# Nanobody variants against repressor protein C

The starting design was a nanobody (VHH) modelled against repressor protein C from Enterobacterales. All structures and binding outcomes described here came from prediction, not from experiment.

Target: MNMSQKIRAIRKAEGLTQIKFCELTNIPLGTLKNYEGDHSSPGLSTILQITNHPKFEKYTLWLMTDKTAPESGQISPTLSPDGAEHKMSHHLGRKTG

Starting nanobody: EVQLVESGGGLVKPGGSLRLSCAASGRTFSLYIMAWFRQAPGKEREFVSAISGDGSTGYADSVKGRFTISRDNAKNSLYLQMNSLRAEDTAVYYCAAIRLRPPPSPGKNTAYWGQGTLVTVSS

Structure prediction before any mutation:
């Protein structure tokens, strides 16, 4: 995943529309649309608006390095809430969209 | 607090290579996400690469396969090996150290920046 795809994954994991995500992060909507359409790479200001936001700071480590540290509260969108909150699934018969 | 000093920038022809270094001072270097950002004329400072304390890496698509980030925690040093350089890679390259604020703390993630080192890729 590139940085733009990761930002989209964060937004989708939180169940947010582009408009609502932009309202929470103060990212301009046109800017977010360009990132999610792979028209441009995220700049520093966009990265900081996500990593400094209380709702999304938990993705900072993953956004930059693909690493997670759940014991320190750093997760990825691919660690779905049903896997982390209820139990880790050891049976991997699931299909993911 | 951390002080960061970049070095290794210079003029290079397209297709050439440079190795950037960033020397960090301060304690607990291994706790920081270390990163490279760059700023070309007329553009915002953009992400290039990052490496976690345990060596997990991330790269911007524009540099994947050409740039390699590494760190030496014993020497408090960060490196960027830049190969197959293109004119589009011309920028001031900045070293950054990012310390995450543990939840539920209300504080912001702390970022420290170097002064930058200029890389010019030109015929």
């Amino acid at each position: 995943m590139n940085m733009s795809q990761k930002i989209r994954a964060i937004r989708k994991a939180e169940g947010l529309t582009q408009i609502k995500f932009c309202e929470l992060t103060n990212i301009p909507l046109g800017t977010l649309k360009n990132y999610e359409g792979d028209h441009s790479s995220p700049g520093l200001s966009t990265i900081l608006q996500i990593t400094n936001h209380p709702k999304f700071e938990k993705y900072t480590l993953w956004l930059m390095t693909d690493k997670t540290a759940p014991e320190s509260g750093q997760i990825s969108p691919t660690l779905s809430p049903d896997g982390a909150e209820h139990k880790m699934s050891h049976h991997l018969g699931r299909k993911t969209g | 607090e951390v002080q960061l000093v970049e070095s290794g920038g210079g003029l290079v022809k397209p297709g050439g290579s440079l190795r950037l270094s960033c020397a960090a001072s301060g304690r607990t270097f291994s706790l920081y996400i270390m990163a490279w950002f760059r700023q070309a004329p007329g553009k915002e400072r953009e992400f290039v690469s990052a490496i976690s304390g345990d060596g997990s890496t991330g790269y911007a698509d524009s540099v994947k396969g050409r740039f390699t980030i590494s760190r030496d925690n014993a020497k408090n040093s960060l490196y960027l090996q830049m190969n197959s350089l293109r004119a589009e890679d011309t920028a001031v390259y900045y070293c950054a150290a990012i310390r995450l604020r543990p939840p539920p703390s209300p504080g912001k993630n702390t970022a420290y920046w170097g002064q930058g080192t200029l890389v010019t890729v030109s015929s």

Numbering runs sequentially along each chain, without an antibody scheme. The nanobody met a largely helical surface with both its framework and its CDR loops. Its Phe37, Phe47, Ala50 and Ile98 surrounded target Met64, while its Phe37, Arg45 and Trp113 covered target Leu44. Polar contacts linked binder Glu44 to target Ser45 and binder Asp54 to target Lys67. Each step mutated the best nanobody so far, called the template.

Step 1. Ile51→Met in CDR2 was paired with Leu100→Ile in CDR3. Ile51 had grazed target Thr65, and Leu100 had rested against target Thr60 and Gln74. The pair was predicted to be tolerated, without gain, and was not kept. Met51 made no lasting contact, while the Ile100 backbone hydrogen-bonded to target Gln74. The pose shifted, and new packing may have offset the loss of polar contacts.

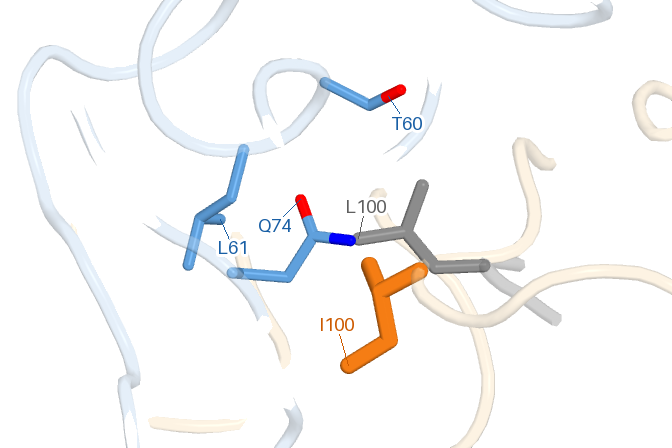
Leu100→Ile near target Thr60, Leu61 and Gln74, with the old side chain gray, the new one orange and target residues blue. Each close-up shows one of several predicted models, with close polar atoms joined by dashes; a bond that most other predictions lack is treated as absent in the text.

Step 2. Ser56→Gly removed a CDR2 side chain that lay against target Lys67. The mutation was expected to enhance affinity and entered the template. Gly56 only brushed target Thr65 and Lys67, so the benefit may have come from glycine's freedom to adopt tight turns.

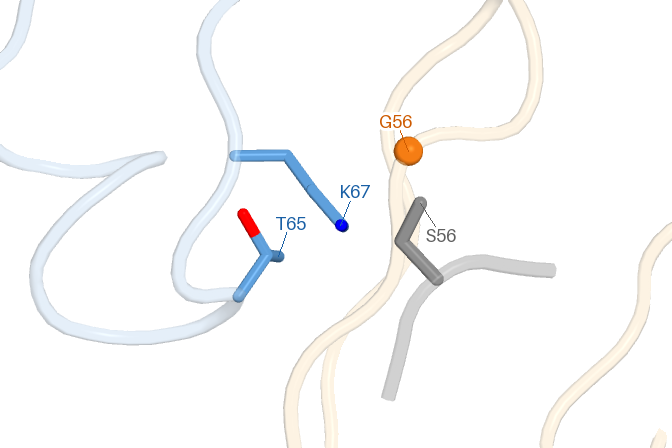
Ser56→Gly beside target Thr65 and Lys67.

Step 3. Ser52→Gln lengthened a CDR2 residue that, in this template, lightly touched target Leu61. It was predicted to be severely damaging. No reliable pose emerged, possibly because glutamine needed more room than the site offered.

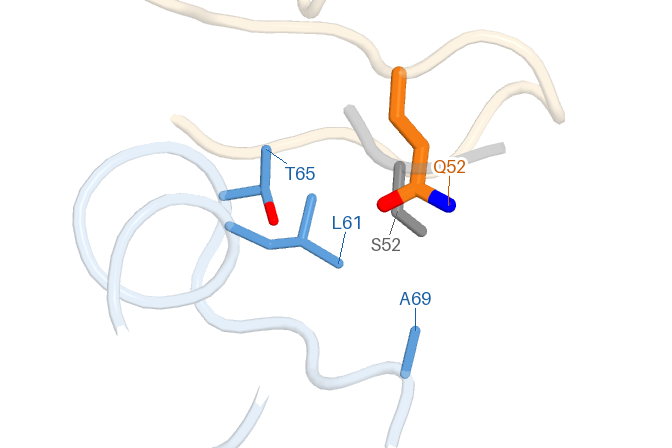
Ser52→Gln with target Leu61, Thr65 and Ala69.

Step 4. Gly58→Asn added an amide where CDR2 skimmed target Met64 and Thr65. Predicted affinity was essentially unchanged, and the template stayed. Asn58 packed against both residues and hydrogen-bonded to the target backbone at Leu63 and Met64. Binder Asp61 lost its packing on target Asn2, perhaps cancelling the gain.

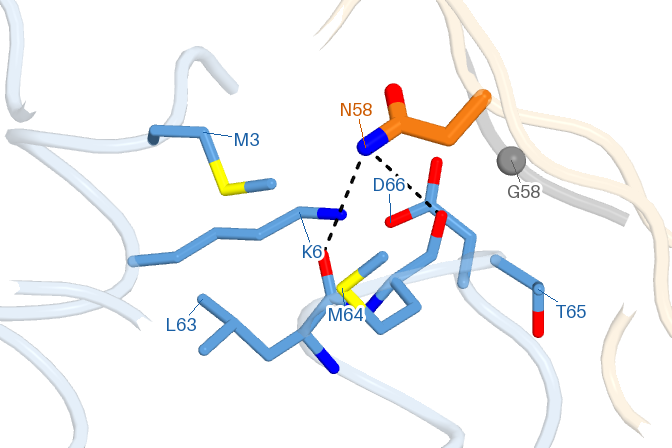
Gly58→Asn with target Leu63, Met64 and Thr65.

Step 5. Pro106→Gly and Asn109→Pro were combined in CDR3. Pro106 had no persistent target contact, whereas Asn109 hydrogen-bonded to the backbone of target Thr51. Together they were predicted to be harmful. Pro109 lay against target Thr51 and Thr60 but could not donate that bond, although either mutation could have been responsible.

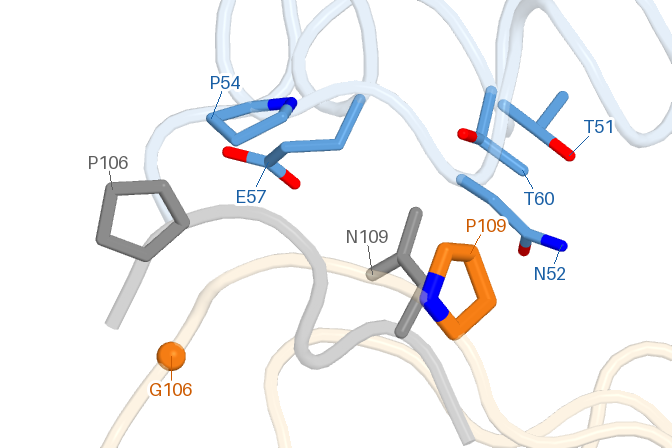
Asn109→Pro and Pro106→Gly with target Thr51, Asn52 and Thr60.

Step 6. Pro106→Gly was made alone, at a position without regular target contact. It was expected to reduce affinity. Glycine also stayed clear of the target, and binder Glu44 lost a hydrogen bond to target Ser45. The proline ring may have been holding the loop in a useful shape.

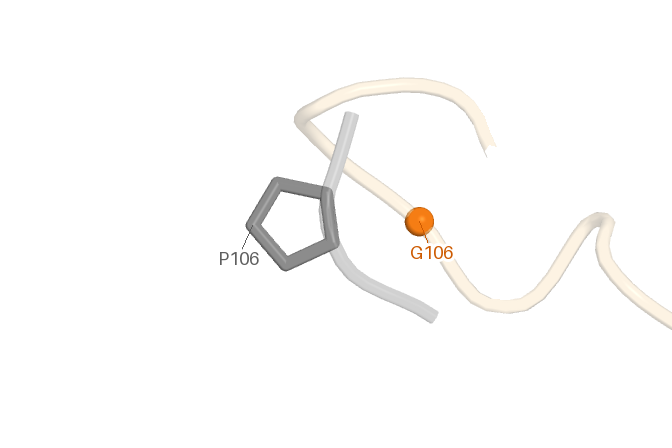
Pro106→Gly, with the old binder laid onto the new pose.

Step 7. Ile33→Asn changed the CDR1 residue resting on target Leu61. A large drop in affinity was predicted. The complex could not be placed with confidence, suggesting that this leucine needed a nonpolar partner and was poorly served by an amide of similar size.

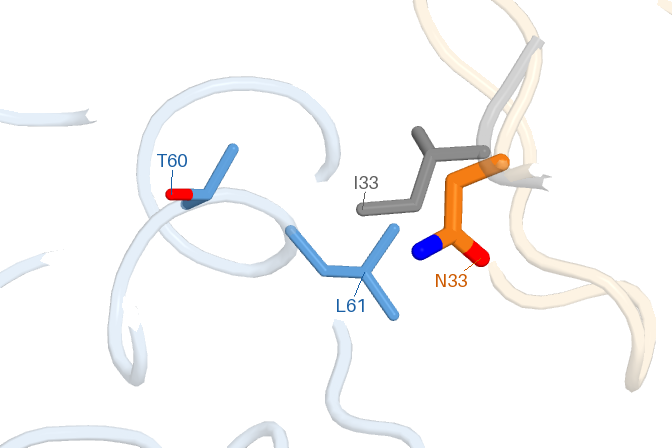
Ile33→Asn laid onto the earlier design's pose, near target Thr60 and Leu61.

Step 8. Gly107→Ala added a methyl group at a CDR3 position that did not engage the target. This was predicted to be damaging. Alanine formed no stable contact either, so the cause may have lain in a backbone conformation that favored glycine.

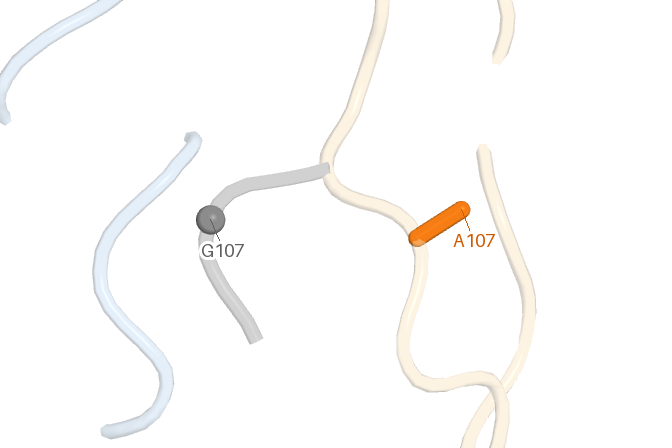
Gly107→Ala, with the old binder superposed on the new pose.

Step 9. Gly58→Glu introduced a charge where the template just reached target Met64 and Thr65. The mutation was predicted to be very harmful and gave no dependable pose. Since asparagine had fitted here, the likely problem was a longer, charged side chain unable to donate hydrogen bonds to backbone carbonyls.

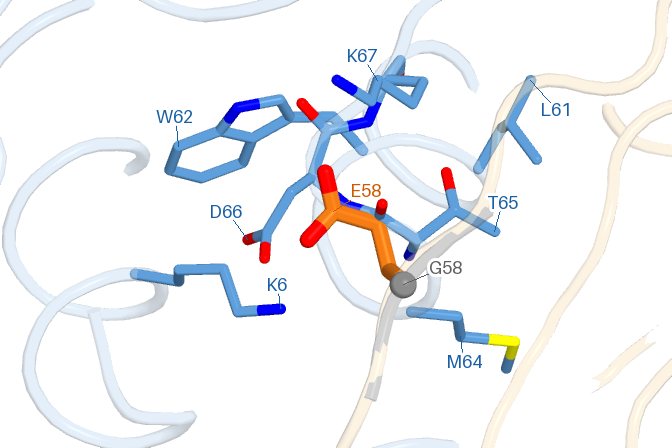
Gly58→Glu laid onto the earlier design's pose, near target Met64, Thr65 and Asp66.

Step 10. Gly107→Asp put an acid in place of the non-contacting CDR3 glycine. Affinity was expected to fall. Asp107 found no partner, and binder Ile98 lost its packing against target Met64. As with alanine, adding a side chain may have distorted the loop.

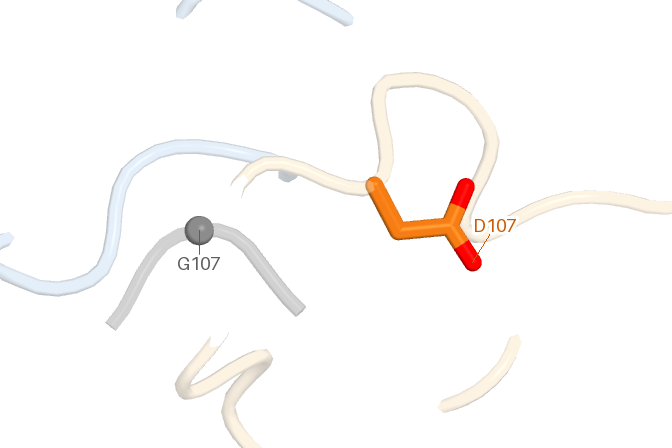
Gly107→Asp, with the old binder laid onto the new pose.

Step 11. Pro106→Leu replaced the proline, which held no target contact, with a larger hydrophobic residue. It was predicted to be harmful. Leu106 remained unengaged, while binder Thr110 and Ala111 gained contacts with target Asn52 and Leu48, respectively. Binder Glu44, however, lost packing on target Gly43 and a hydrogen bond to target Ser45, which perhaps mattered more.

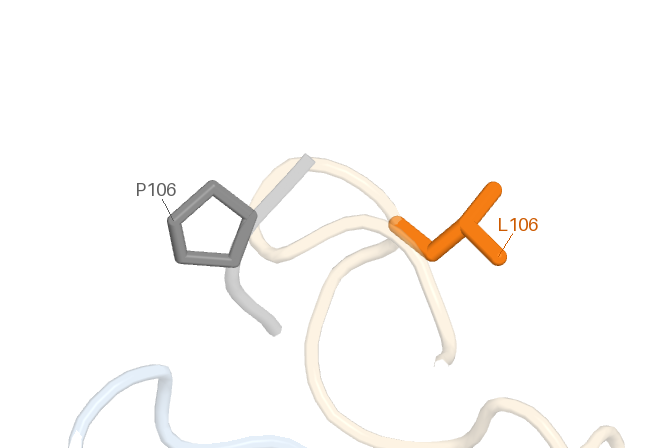
Pro106→Leu, with the old binder overlaid on the new pose.

Step 12. Pro103→Arg placed a positive charge where CDR3 grazed target Glu57. The change was predicted to be harmless but no better, and was not retained. Arg103 formed no lasting salt bridge, although binder Phe47 gained packing on target Ile47. Nearness to an acid was apparently not enough.

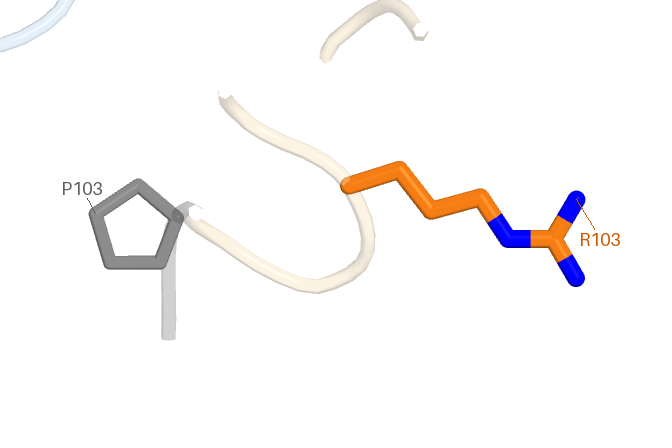
Pro103→Arg, with the old binder laid onto the new pose.

Step 13. Asn109→Leu exchanged the amide bonded to the backbone of target Thr51 for a hydrocarbon. This was expected to reduce affinity. Leu109 packed against target Thr51 and Thr60, and its backbone bonded to target Asn52, but these contacts seemingly did not replace the original hydrogen bond.

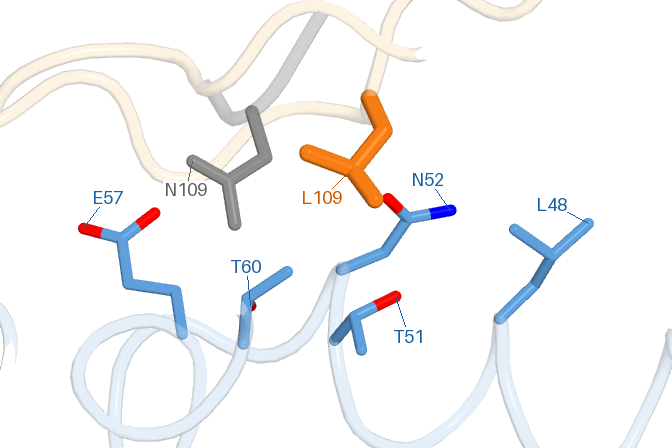
Asn109→Leu with target Thr51, Asn52 and Thr60.

Step 14. Arg101→Tyr altered a CDR3 residue with no settled target partner in the template. The mutation was predicted to be damaging. Tyr101 only brushed target Glu57, and losing a positive charge near that acid was a possible cause.

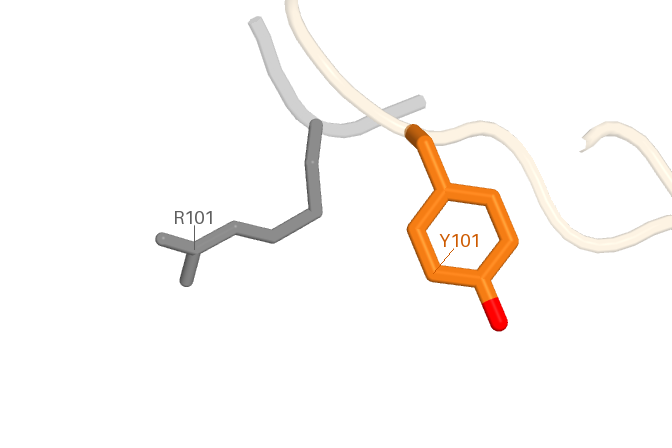
Close-up of Arg101→Tyr.

Step 15. Pro106→Ser put a small polar residue at the non-contacting proline position. Lower affinity was predicted. Ser106 did not engage the target, binder Phe37 came away from target Met64, and binder Glu44 lost contacts with target Gly43 and Ser45. Similar outcomes for glycine, leucine and serine pointed to a need for proline's rigidity.

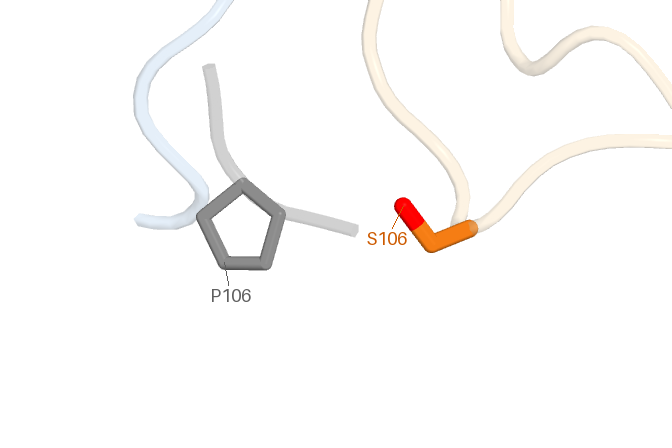
Pro106→Ser, with the old binder superposed on the new pose.

Step 16. Pro104→Gly replaced another CDR3 proline lacking stable target contact. It was predicted to be advantageous and joined Gly56 in the template. Gly104 made no lasting contact itself, but binder Pro103 now packed against target Ser72, and binder Glu44 against target Ser45. Added flexibility may have let the loop settle closer.

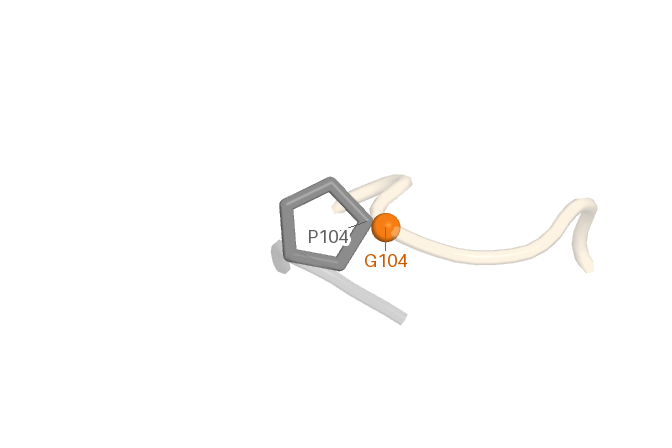
Close-up of Pro104→Gly.

Step 17. Asp54→Glu and Gly56→Gln were combined in CDR2. Asp54 had formed a salt bridge with target Lys67, and Gly56 had skimmed target Thr65 and Lys67. The pair was expected to reduce affinity. Gln56 lay against the lysine, but the salt bridge disappeared, as did packing between binder Ser52 and target Thr65. Either longer side chain could have disturbed the turn.

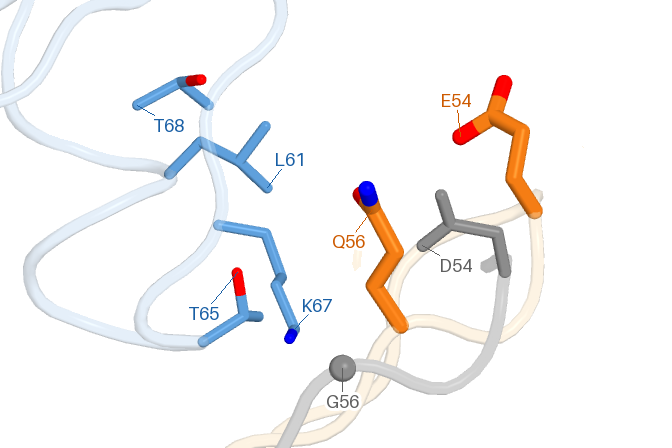
Gly56→Gln and Asp54→Glu with target Thr65 and Lys67.

Step 18. Ile98→Val and Asn109→Ser shortened residues that contacted target Met64 and the target Thr51 backbone, respectively. The combination was predicted to be strongly damaging. Both replacements kept those contacts, yet position 109 lost a backbone hydrogen bond to target Asn52, and binder Glu44 lost its bonds to target Leu44 and Ser45. The effect seemed to spread across the interface and could not be assigned to either mutation.

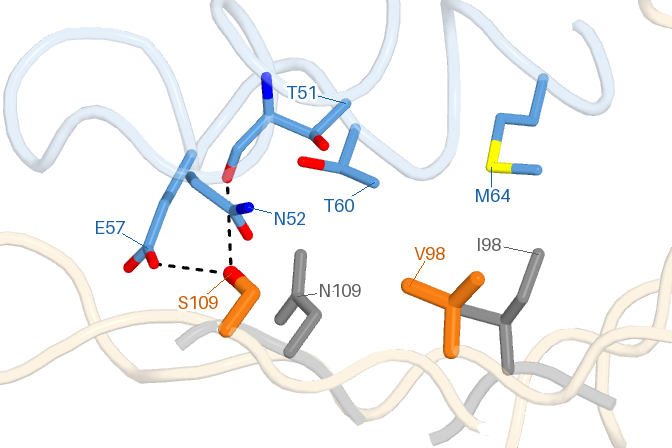
Asn109→Ser and Ile98→Val with target Thr51, Asn52 and Met64.

Step 19. Gly58→Asn was paired with Ala111→Thr in CDR3. Gly58 had lightly touched target Met64 and Thr65, while Ala111 had no regular partner. The pair was predicted to be helpful and was kept. Asn58 packed against both target residues and bonded to the backbone of target Leu63, and Thr111 grazed target Leu48. Binder Asn109 traded its bond to target Asn52 for one to target Thr60. Asn58 alone had been neutral on an earlier template, so the gain could have reflected Thr111, the pairing or the changed background.

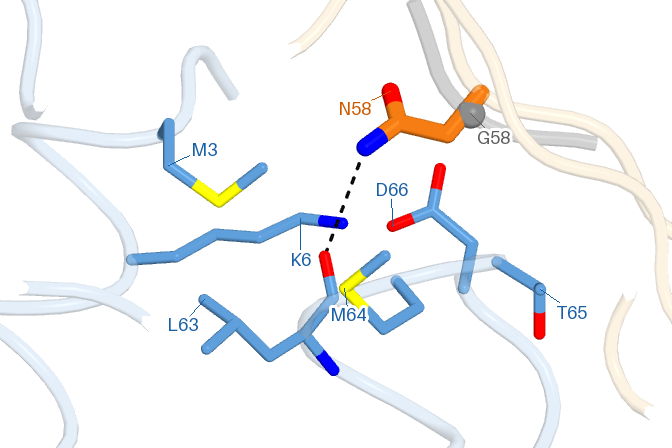
Gly58→Asn with target Leu63, Met64 and Thr65.

The best design came from step 19 and carried Ser56→Gly, Gly58→Asn, Pro104→Gly and Ala111→Thr. Its interface was modelled with confidence, and it was predicted to bind far better than the start.

Final nanobody: EVQLVESGGGLVKPGGSLRLSCAASGRTFSLYIMAWFRQAPGKEREFVSAISGDGGTNYADSVKGRFTISRDNAKNSLYLQMNSLRAEDTAVYYCAAIRLRPPGSPGKNTTYWGQGTLVTVSS

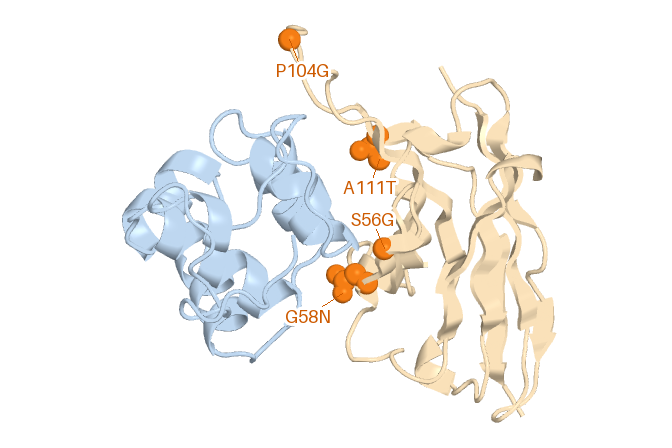
The final complex, with the target pale blue, the binder pale orange and side chains that differ from the start as orange spheres.

The predictions favor a binder that covers the target's hydrophobic residues with nonpolar side chains: binder Phe37, Phe47, Ala50 and Ile98 around target Met64, binder Phe37 and Trp113 on target Leu44, and binder Ile33 on target Leu61. Around this core they favor well-matched polar groups. Binder Glu44 and Arg45 bond to target Leu44 and, through Glu44, Ser45. Asparagines at binder positions 58 and 109 reach the target backbone at Leu63 and Thr51, and binder Asp54 and Arg101 form salt bridges with target Lys67 and Glu57, respectively.

Within the binder's loops, the predictions favor glycine at 56, 104 and 107 and proline at 106, although these make little or no target contact. They argue against bulk at 52, a polar residue at 33, glutamate at 58, leucine at 109 and tyrosine at 101, and against lengthening 54 and 56 together or shortening 98 and 109 together.